A minibinder against glutamate racemase

Glutamate racemase is the bacterial enzyme that supplies D-glutamate for the cell wall. The site considered here is a helical surface on which nonpolar side chains lie among charged ones.

Target sequence: MAVALINPNSTAAMTATMTEVARHAAPELSIEGITSTKAPAAIQGPTDGAAAEPYLLELVSQTAAQGAEGIIIGCFDDTALLAASKRVPCPVVGIGQTAFHYAALRNWSFSVVTTLSVSVPVIEANIAAQGLTGFQRRVRASDVPVLELEHAPEAAAQRILQEALVAQEQDQIDALILGCAGMTTVVEKVRNALDIPVIDPVVCATQSLRWLLSR

Starting sequence of the 72-residue binder: NPDGNYDPAELREAIALIEALARSVDRGELTEDGIEEFAEVIRAKSPGPPVDEAYERLDAAIERWRERQAAQ

Predicted complex (target, then binder):
């Protein structure tokens, strides 16, 4: 089954990393990563999301016309998810959307650790729009910009881990969601340090499509 | 939509974003530039008249923020 993972930002290394994780999570799916090369290099808050949207929607339409049976939007902000879903007949899922629903299906309260403070209200709005605020505790900024995960991965991982440990201690949660596509590179480090499940949104989106397509 | 109807999902997203911004402003999480950029994006994407109450909540939060800045 042909699945496209579309990265709404222009950072090809993030696309490659997400695609590798998705292929491992569902090896029976034919997953192809697509980078939105004209978009901003990172999506941090609503201004970047708005700038990325027209390029993403064009790619969504093209990919479905080329025979994609499912589409993953590879940004935790779920950039243009509703609009993308309306453009094409195949399922379109977001990595944020599916992470929130996975926690809800498990009856887990959760916190999110994301990049910058400007991303927090976007994520909170997305949880509320999905009707899942009853499961949310905190959406926390780590103050690690998206591109720092690429450029200074060790320092970025330590800062994300520090915030994840604070969330585990303070938020009274069942699980932690890593709230950026680029954080898939630090999942194992965070899991090894925490006593609660750590949710990888790329895995959630891939498994959700596996389920939606089995029908 | 020419008859004034709107997509309920679009309305939910617009209201949720406006209200999340208002809460973030009240928590002191955004700079003045961040607040203005957010508000500009939201107004450009507004789905129509039913969001007026949410905008009133946002405007009130921004006014409280301005009062806190003036008190410094």
């Amino acid at each position: 089954m042909a699945v496209a993972l579309i990265n709404p930002n222009s950072t090809a290394a993030m696309t490659a990393t997400m695609t590798e994780v998705a292929r491992h999570a569902a090896p029976e799916l034919s997953i192809e990563g697509i980078t939105s090369t004209k978009a901003p290099a990172a999506i941090q808050g609503p201004t970047d999301g708005a700038a990325a949207e027209p390029y993403l929607l064009e790619l969504v339409s093209q990919t479905a016309a080329q025979g994609a049976e499912g589409i993953i939007i590879g940004c935790f902000d779920d950039t243009a998810l509703l609009a993308a879903s309306k453009r094409v007949p195949c399922p379109v899922v977001g990595i944020g959307q599916t992470a929130f629903h996975y926690a809800a299906l498990r009856n887990w309260s959760f916190s999110v650790v994301t990049t910058l403070s400007v991303s927090v209200p976007v994520i909170e709005a997305n949880i509320a729009a999905q009707g899942l605020t009853g499961f949310q505790r905190r959406v926390r900024a780590s103050d690690v910009p998206v591109l720092e995960l690429e450029h200074a991965p060790e320092a970025a991982a330590q800062r994300i881990l520090q915030e994840a440990l604070v969330a585990q201690e303070q938020d009274q949660i069942d699980a932690l969601i890593l709230g950026c596509a680029g954080m898939t590179t630090v999942v194992e480090k965070v899991r090894n340090a925490l006593d609660i499940p750590v949710i990888d949104p790329v895995v959630c989106a891939t498994q959700s499509l596996r389920w939606l397509l089995s029908r | 939509n020419p008859d004034g109807n709107y997509d309920p999902a679009e309305l939910r997203e617009a209201i949720a974003l406006i209200e999340a911004l208002a809460r973030s402003v009240d928590r002191g999480e955004l700079t003045e530039d961040g607040i203005e950029e957010f508000a500009e994006v939201i107004r450009a994407k507004s789905p129509g008249p039913p969001v007026d109450e949410a905008y009133e909540r946002l405007d009130a939060a921004i006014e409280r923020w301005r009062e806190r800045q003036a008190a410094q």

At the outset, the binder's first helix lies against target L82, P121, A125 and A129, and its second against target P46, T47, V118, P121 and V122. Salt bridges join binder D7 and E10 to target K86, binder R27 to target E124, and binder K45 to target E53. All structures and effects on binding are computed estimates, presumably reasonable but not measured. Each step mutates the best design so far, called the incumbent.

Grafting P2→A onto the starting design is predicted to loosen its grip on the target greatly. Neither residue makes a lasting target contact from this loop near the binder's amino terminus, so the contacts do not explain the loss. Proline may usefully restrict the backbone, and it is retained.

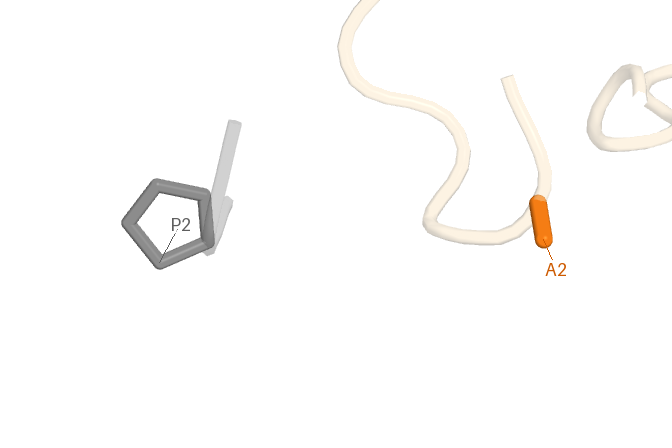
P2→A, with the old binder laid onto the new pose, the old side chain gray and the new orange; target residues, blue in close-ups, are too distant to appear here. The close-ups each come from a single predicted structure, whose polar contacts are dashed; only those that persist from model to model count as bonds in the text.

It seems from the prediction that E37→T, when placed in the incumbent, is highly unfavorable to binding. Binder E37, on the second helix, only grazes target T47, yet the variant cannot be placed reliably on the target. The lost charge may matter, as may the poor fit of β-branched threonine to a helix.

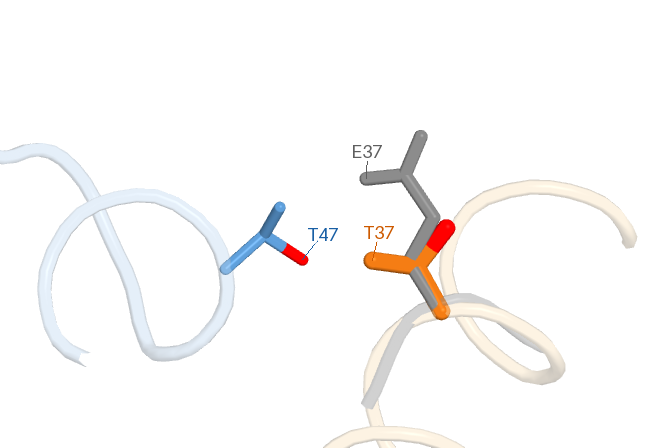
E37→T beside target T47, with the variant laid onto the earlier pose.

The affinity of the variant carrying R27→Y and E29→N is estimated to be far lower than the incumbent's. Binder R27 pairs with target E124 from the first helix, while E29, in the following loop, brushes target S117 and V120. The variant has no dependable binding geometry. Tyrosine's inability to form the salt bridge is a plausible cause, though this step does not separate the mutations.

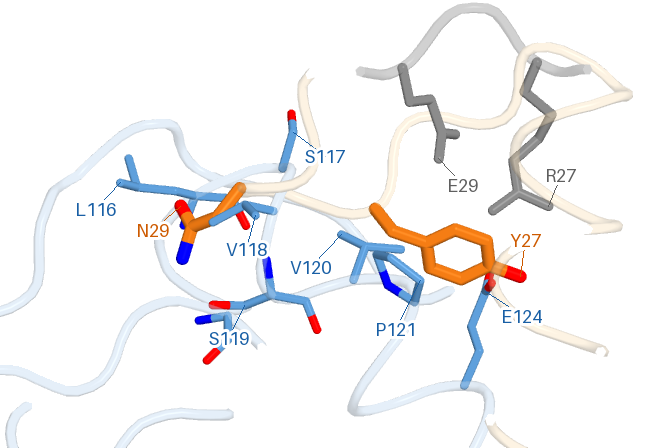
R27→Y and E29→N laid onto the earlier pose, near target residues including S117, V120, P121 and E124.

Grafting R23→Y onto the incumbent is expected to weaken its hold severely. Binder R23, on the first helix, has no steady partner on the target in this design, but with tyrosine the binder's placement becomes uncertain. The contacts offer no explanation.

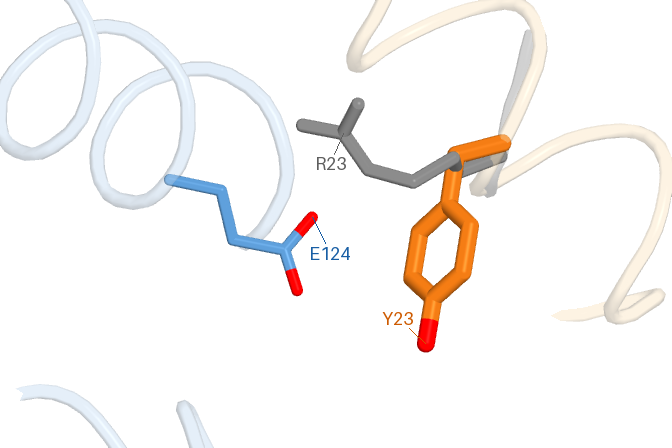
R23→Y near target E124, with the variant laid onto the earlier pose.

In the incumbent, K45→E appears strongly unfavorable to predicted binding. Binder K45 reaches from the second helix to form a salt bridge with target E53, and no convincing complex emerges once its charge is reversed. Glutamate would set one carboxylate against another, presumably turning attraction into repulsion.

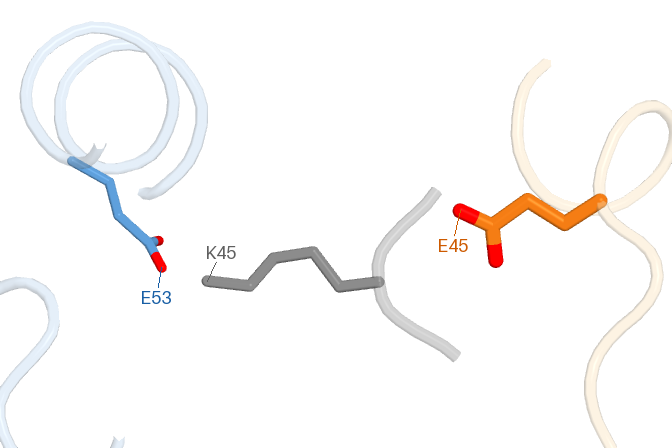
K45→E and target E53, with the variant laid onto the earlier pose.

With A9→M and R23→N together, affinity is estimated to be close to the incumbent's, and neither mutation is adopted. On the first helix, methionine rests against target L82 as alanine does, and asparagine, like the arginine it replaces, has no regular partner. Elsewhere, binder R12 gains a hydrogen bond to the backbone of target A129. Unless methionine masks a loss, the earlier setback at binder position 23 probably owes more to adding tyrosine than to removing arginine.

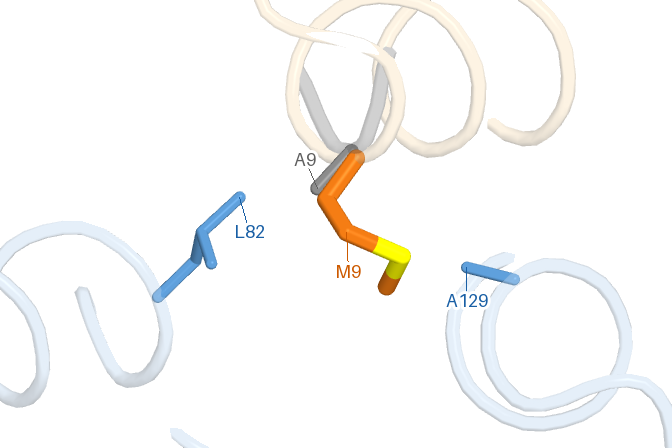
A9→M with target L82 and A129.

Grafting E37→K onto the incumbent loosens its modelled grip sharply. The glancing contact of binder E37 with target T47 gives way to an unresolved binding arrangement. Lysine suits a helix well, so helix preference cannot account for both replacements here. Their shared loss of negative charge is a likelier cause, although no salt bridge to the target supports that reading.

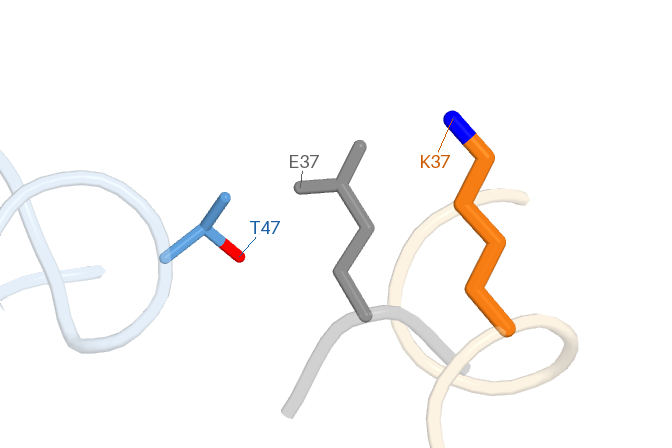
E37→K beside target T47, with the variant laid onto the earlier pose.

It seems that E10→Q and R27→M, introduced together, are very unfavorable to computed binding. In the incumbent's first helix, E10 lies against target L82 and pairs with target K86, while R27 pairs with target E124. The neutral replacements keep much of the side-chain length but cannot form salt bridges, which may be why no reliable pose is found. Their separate costs are unknown.

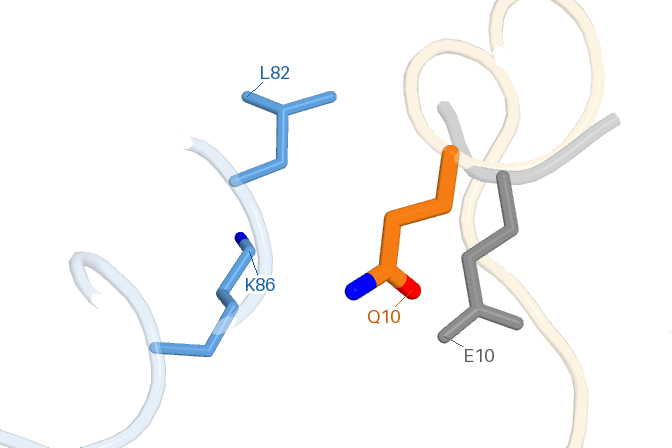
E10→Q with target L82 and K86.

The G34→E variant's affinity for the target is estimated to be far higher than the incumbent's. Glycine offers no steady contact from this position on the second helix, whereas glutamate lies against target V118. Binder L17 also gains contact with target V122, and binder R23 forms a salt bridge with target E124. Binder F38 trades target P121 for T47, and binder V41 leaves target P46. Glutamate plausibly steadies the helix while supplying methylene groups for packing. This variant becomes the incumbent.

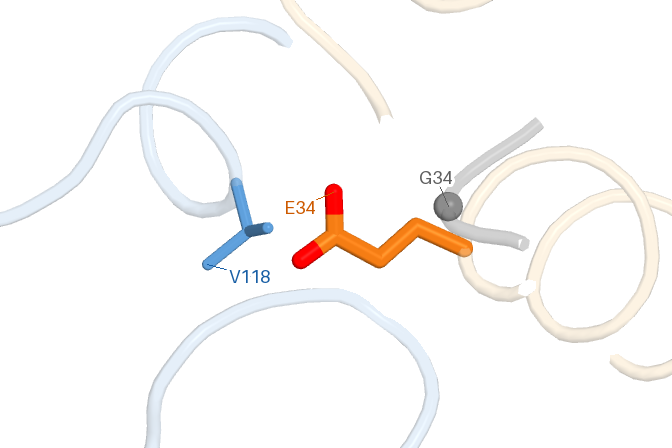
G34→E with target V118.

Grafting E13→V onto the new incumbent is predicted to loosen its grip greatly. Binder E13, on the first helix, rests against target L82, and the valine variant has no well-defined position on the target. Although a hydrophobic residue might seem a natural partner for leucine, valine may lack the reach, or its branching may unsettle the helix.

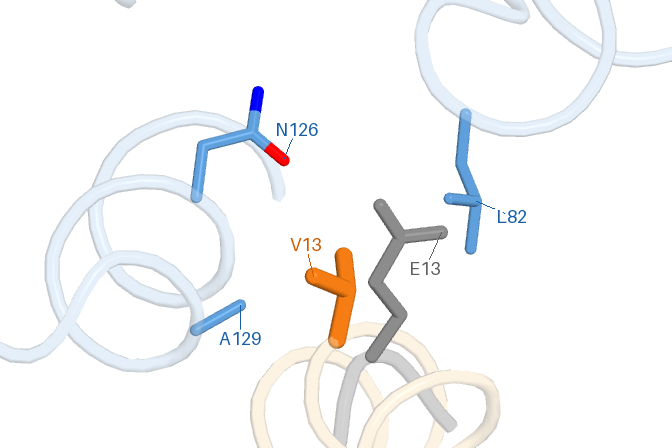
E13→V laid onto the earlier pose, with target L82, N126 and A129.

When placed in the incumbent, E34→L appears highly unfavorable to predicted binding. Leucine meets target V118 as glutamate does, but binder loop residue L30 loses its own contact with that valine. Touching V118 is apparently not enough, and the branched side chain may disturb the packing around it.

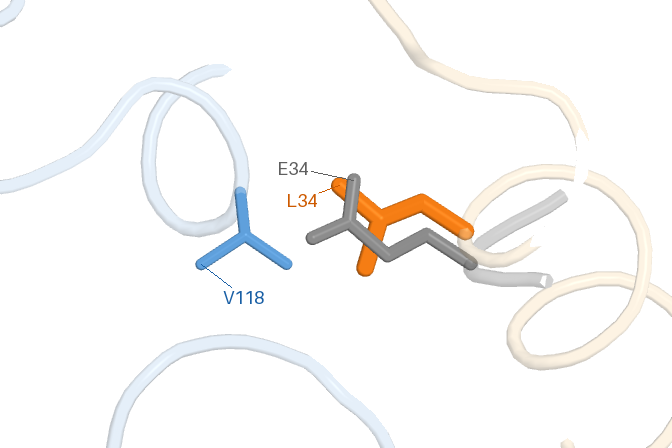
E34→L with target V118.

The variant combining A20→I and L21→F has a lower estimated affinity than the incumbent. On the first helix, isoleucine keeps alanine's contacts with target P121 and A125 and adds E124, while phenylalanine loses leucine's faint touch on P121. Binder A16 and V41 pick up target A129 and P46, respectively. However, binder L17 parts from target V122, binder S24 from target P121, and binder R27 from its salt bridge with target E124. Extra bulk at either position may shift a closely seated helix.

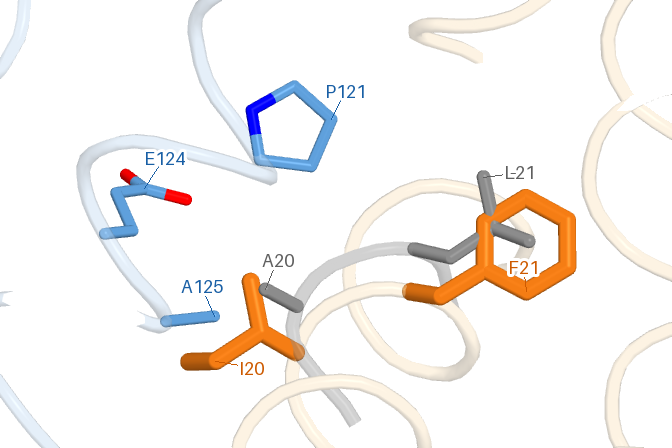
A20→I and L21→F with target P121, E124 and A125.

Grafting K45→R onto the incumbent is expected to cost it much of its grip. Arginine preserves the charge with which binder K45 engages target E53, yet the variant cannot be positioned with confidence. Since glutamate also fares badly here, the position may depend on lysine's shape as well as its charge.

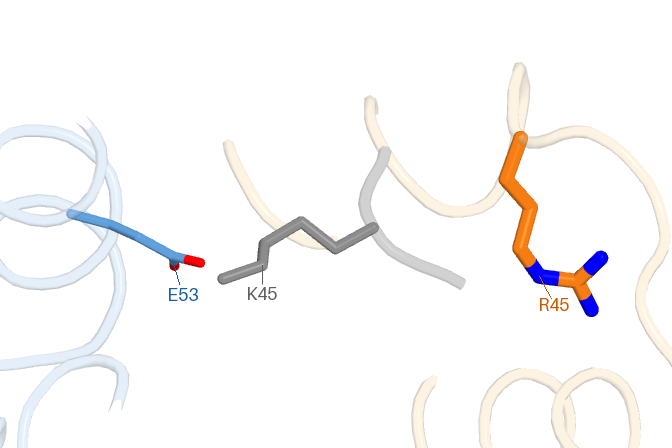
K45→R and target E53, with the variant laid onto the earlier pose.

It seems that F38→S and P50→A, placed together in the incumbent, are favorable to modelled binding. On the second helix, phenylalanine covers target P46, T47 and V118, whereas serine meets only P46. Binder loop position 50 has no lasting target contact in either form. Meanwhile binder L30 reaches target S117, and binder V41 gains target P46 and A50. Removing the ring may let these neighbors settle closer, but neither mutation can be credited alone. Both are carried forward.

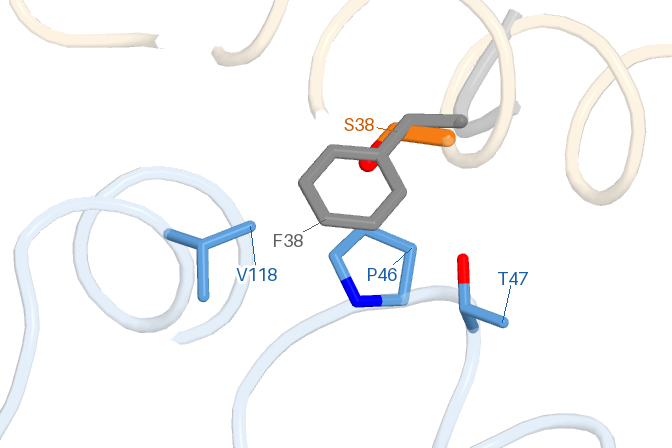
F38→S with target P46, T47 and V118.

The S46→Y variant's affinity is estimated to be higher than the incumbent's. Binder position 46 lies in the loop after the second helix, and neither serine nor tyrosine engages the target steadily. The contacts leave the gain unexplained, although an effect on the binder's own fold is possible. The mutation joins the incumbent.

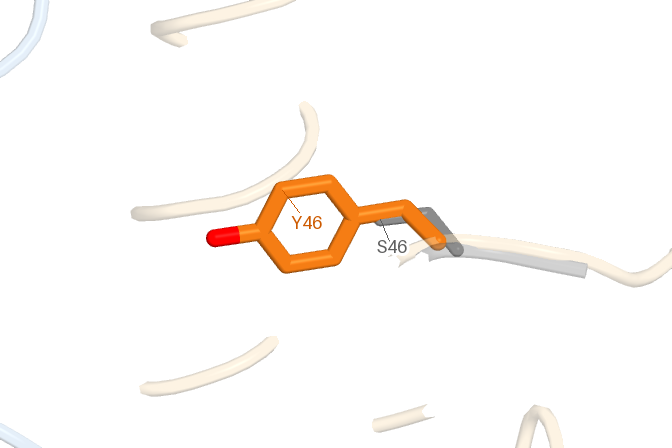
S46→Y, with no target residue near enough to be drawn.

Grafting E34→W onto the incumbent loosens its computed grip. Tryptophan keeps glutamate's contact with target V118 and extends to target P46, but binder V41 loses target P46 and A50. As with leucine, a bulky hydrophobic group here seems to make its contacts at a neighbor's expense, and glutamate stays.

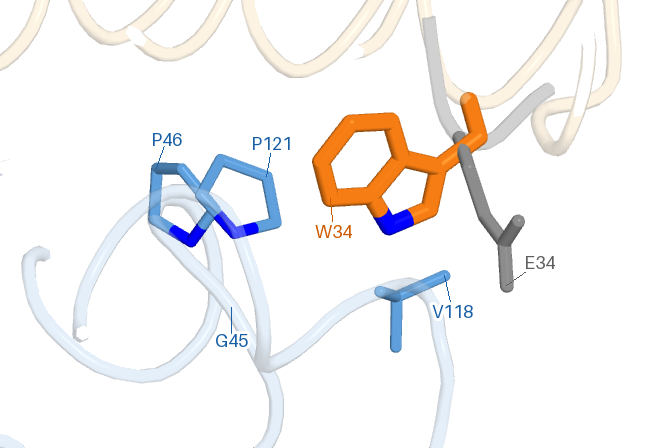
E34→W with target G45, P46, V118 and P121.

It seems that V41→A, when placed in the incumbent, is of little consequence for predicted binding. Valine, on the second helix, sits against target P46, T47 and A50, which alanine only skims. A new backbone hydrogen bond between binder E37 and target T47 may offset the lost packing. The incumbent keeps its valine.

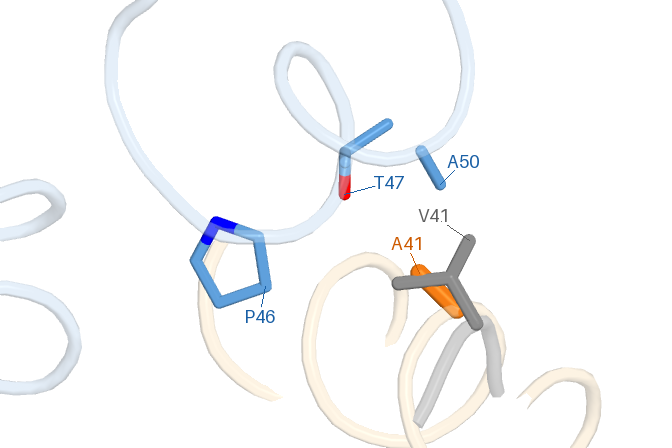
V41→A with target P46, T47 and A50.

The best design overall carries G34→E, F38→S, S46→Y and P50→A. Its interface is modelled with confidence, and it is predicted to bind far better than the starting design.

Final sequence: NPDGNYDPAELREAIALIEALARSVDRGELTEDEIEESAEVIRAKYPGPAVDEAYERLDAAIERWRERQAAQ

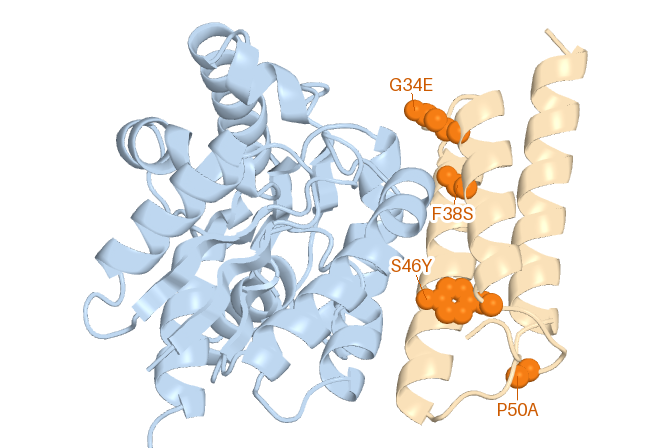
The final complex, with the target pale blue, the binder pale orange and the side chains that differ from the start as orange spheres.

Against this target, the predictions favor closely seated helices flanked by complementary charges. Acidic binder D7 and E10 face target K86, basic binder R23 and R27 face target E124, and binder K45 suits target E53 far better than arginine or glutamate does. Along the first helix, binder A9, E10 and E13 cover target L82, while binder A16, L17, A20 and S24, mostly small residues, fit against target P121, V122 and A125. Binder L30 lies on target S117 and V118, with E34 also against V118, where glutamate is preferred to glycine, leucine or tryptophan. Binder S38, V41 and I42 gather around target P46. The serine is favored at least in the company of binder A50, and the valine can give way to alanine.

The predictions also favor keeping binder P2, E37 and Y46, despite their slight or absent contact with the target. They disfavor valine at binder position 13, tyrosine at 23, joint enlargement of 20 and 21, and neutralizing 10 and 27 together. Added hydrophobic bulk at the interface brings no predicted gain in the variants tried, so a side chain is best judged by how it lets its neighbors pack as well as by its own contacts.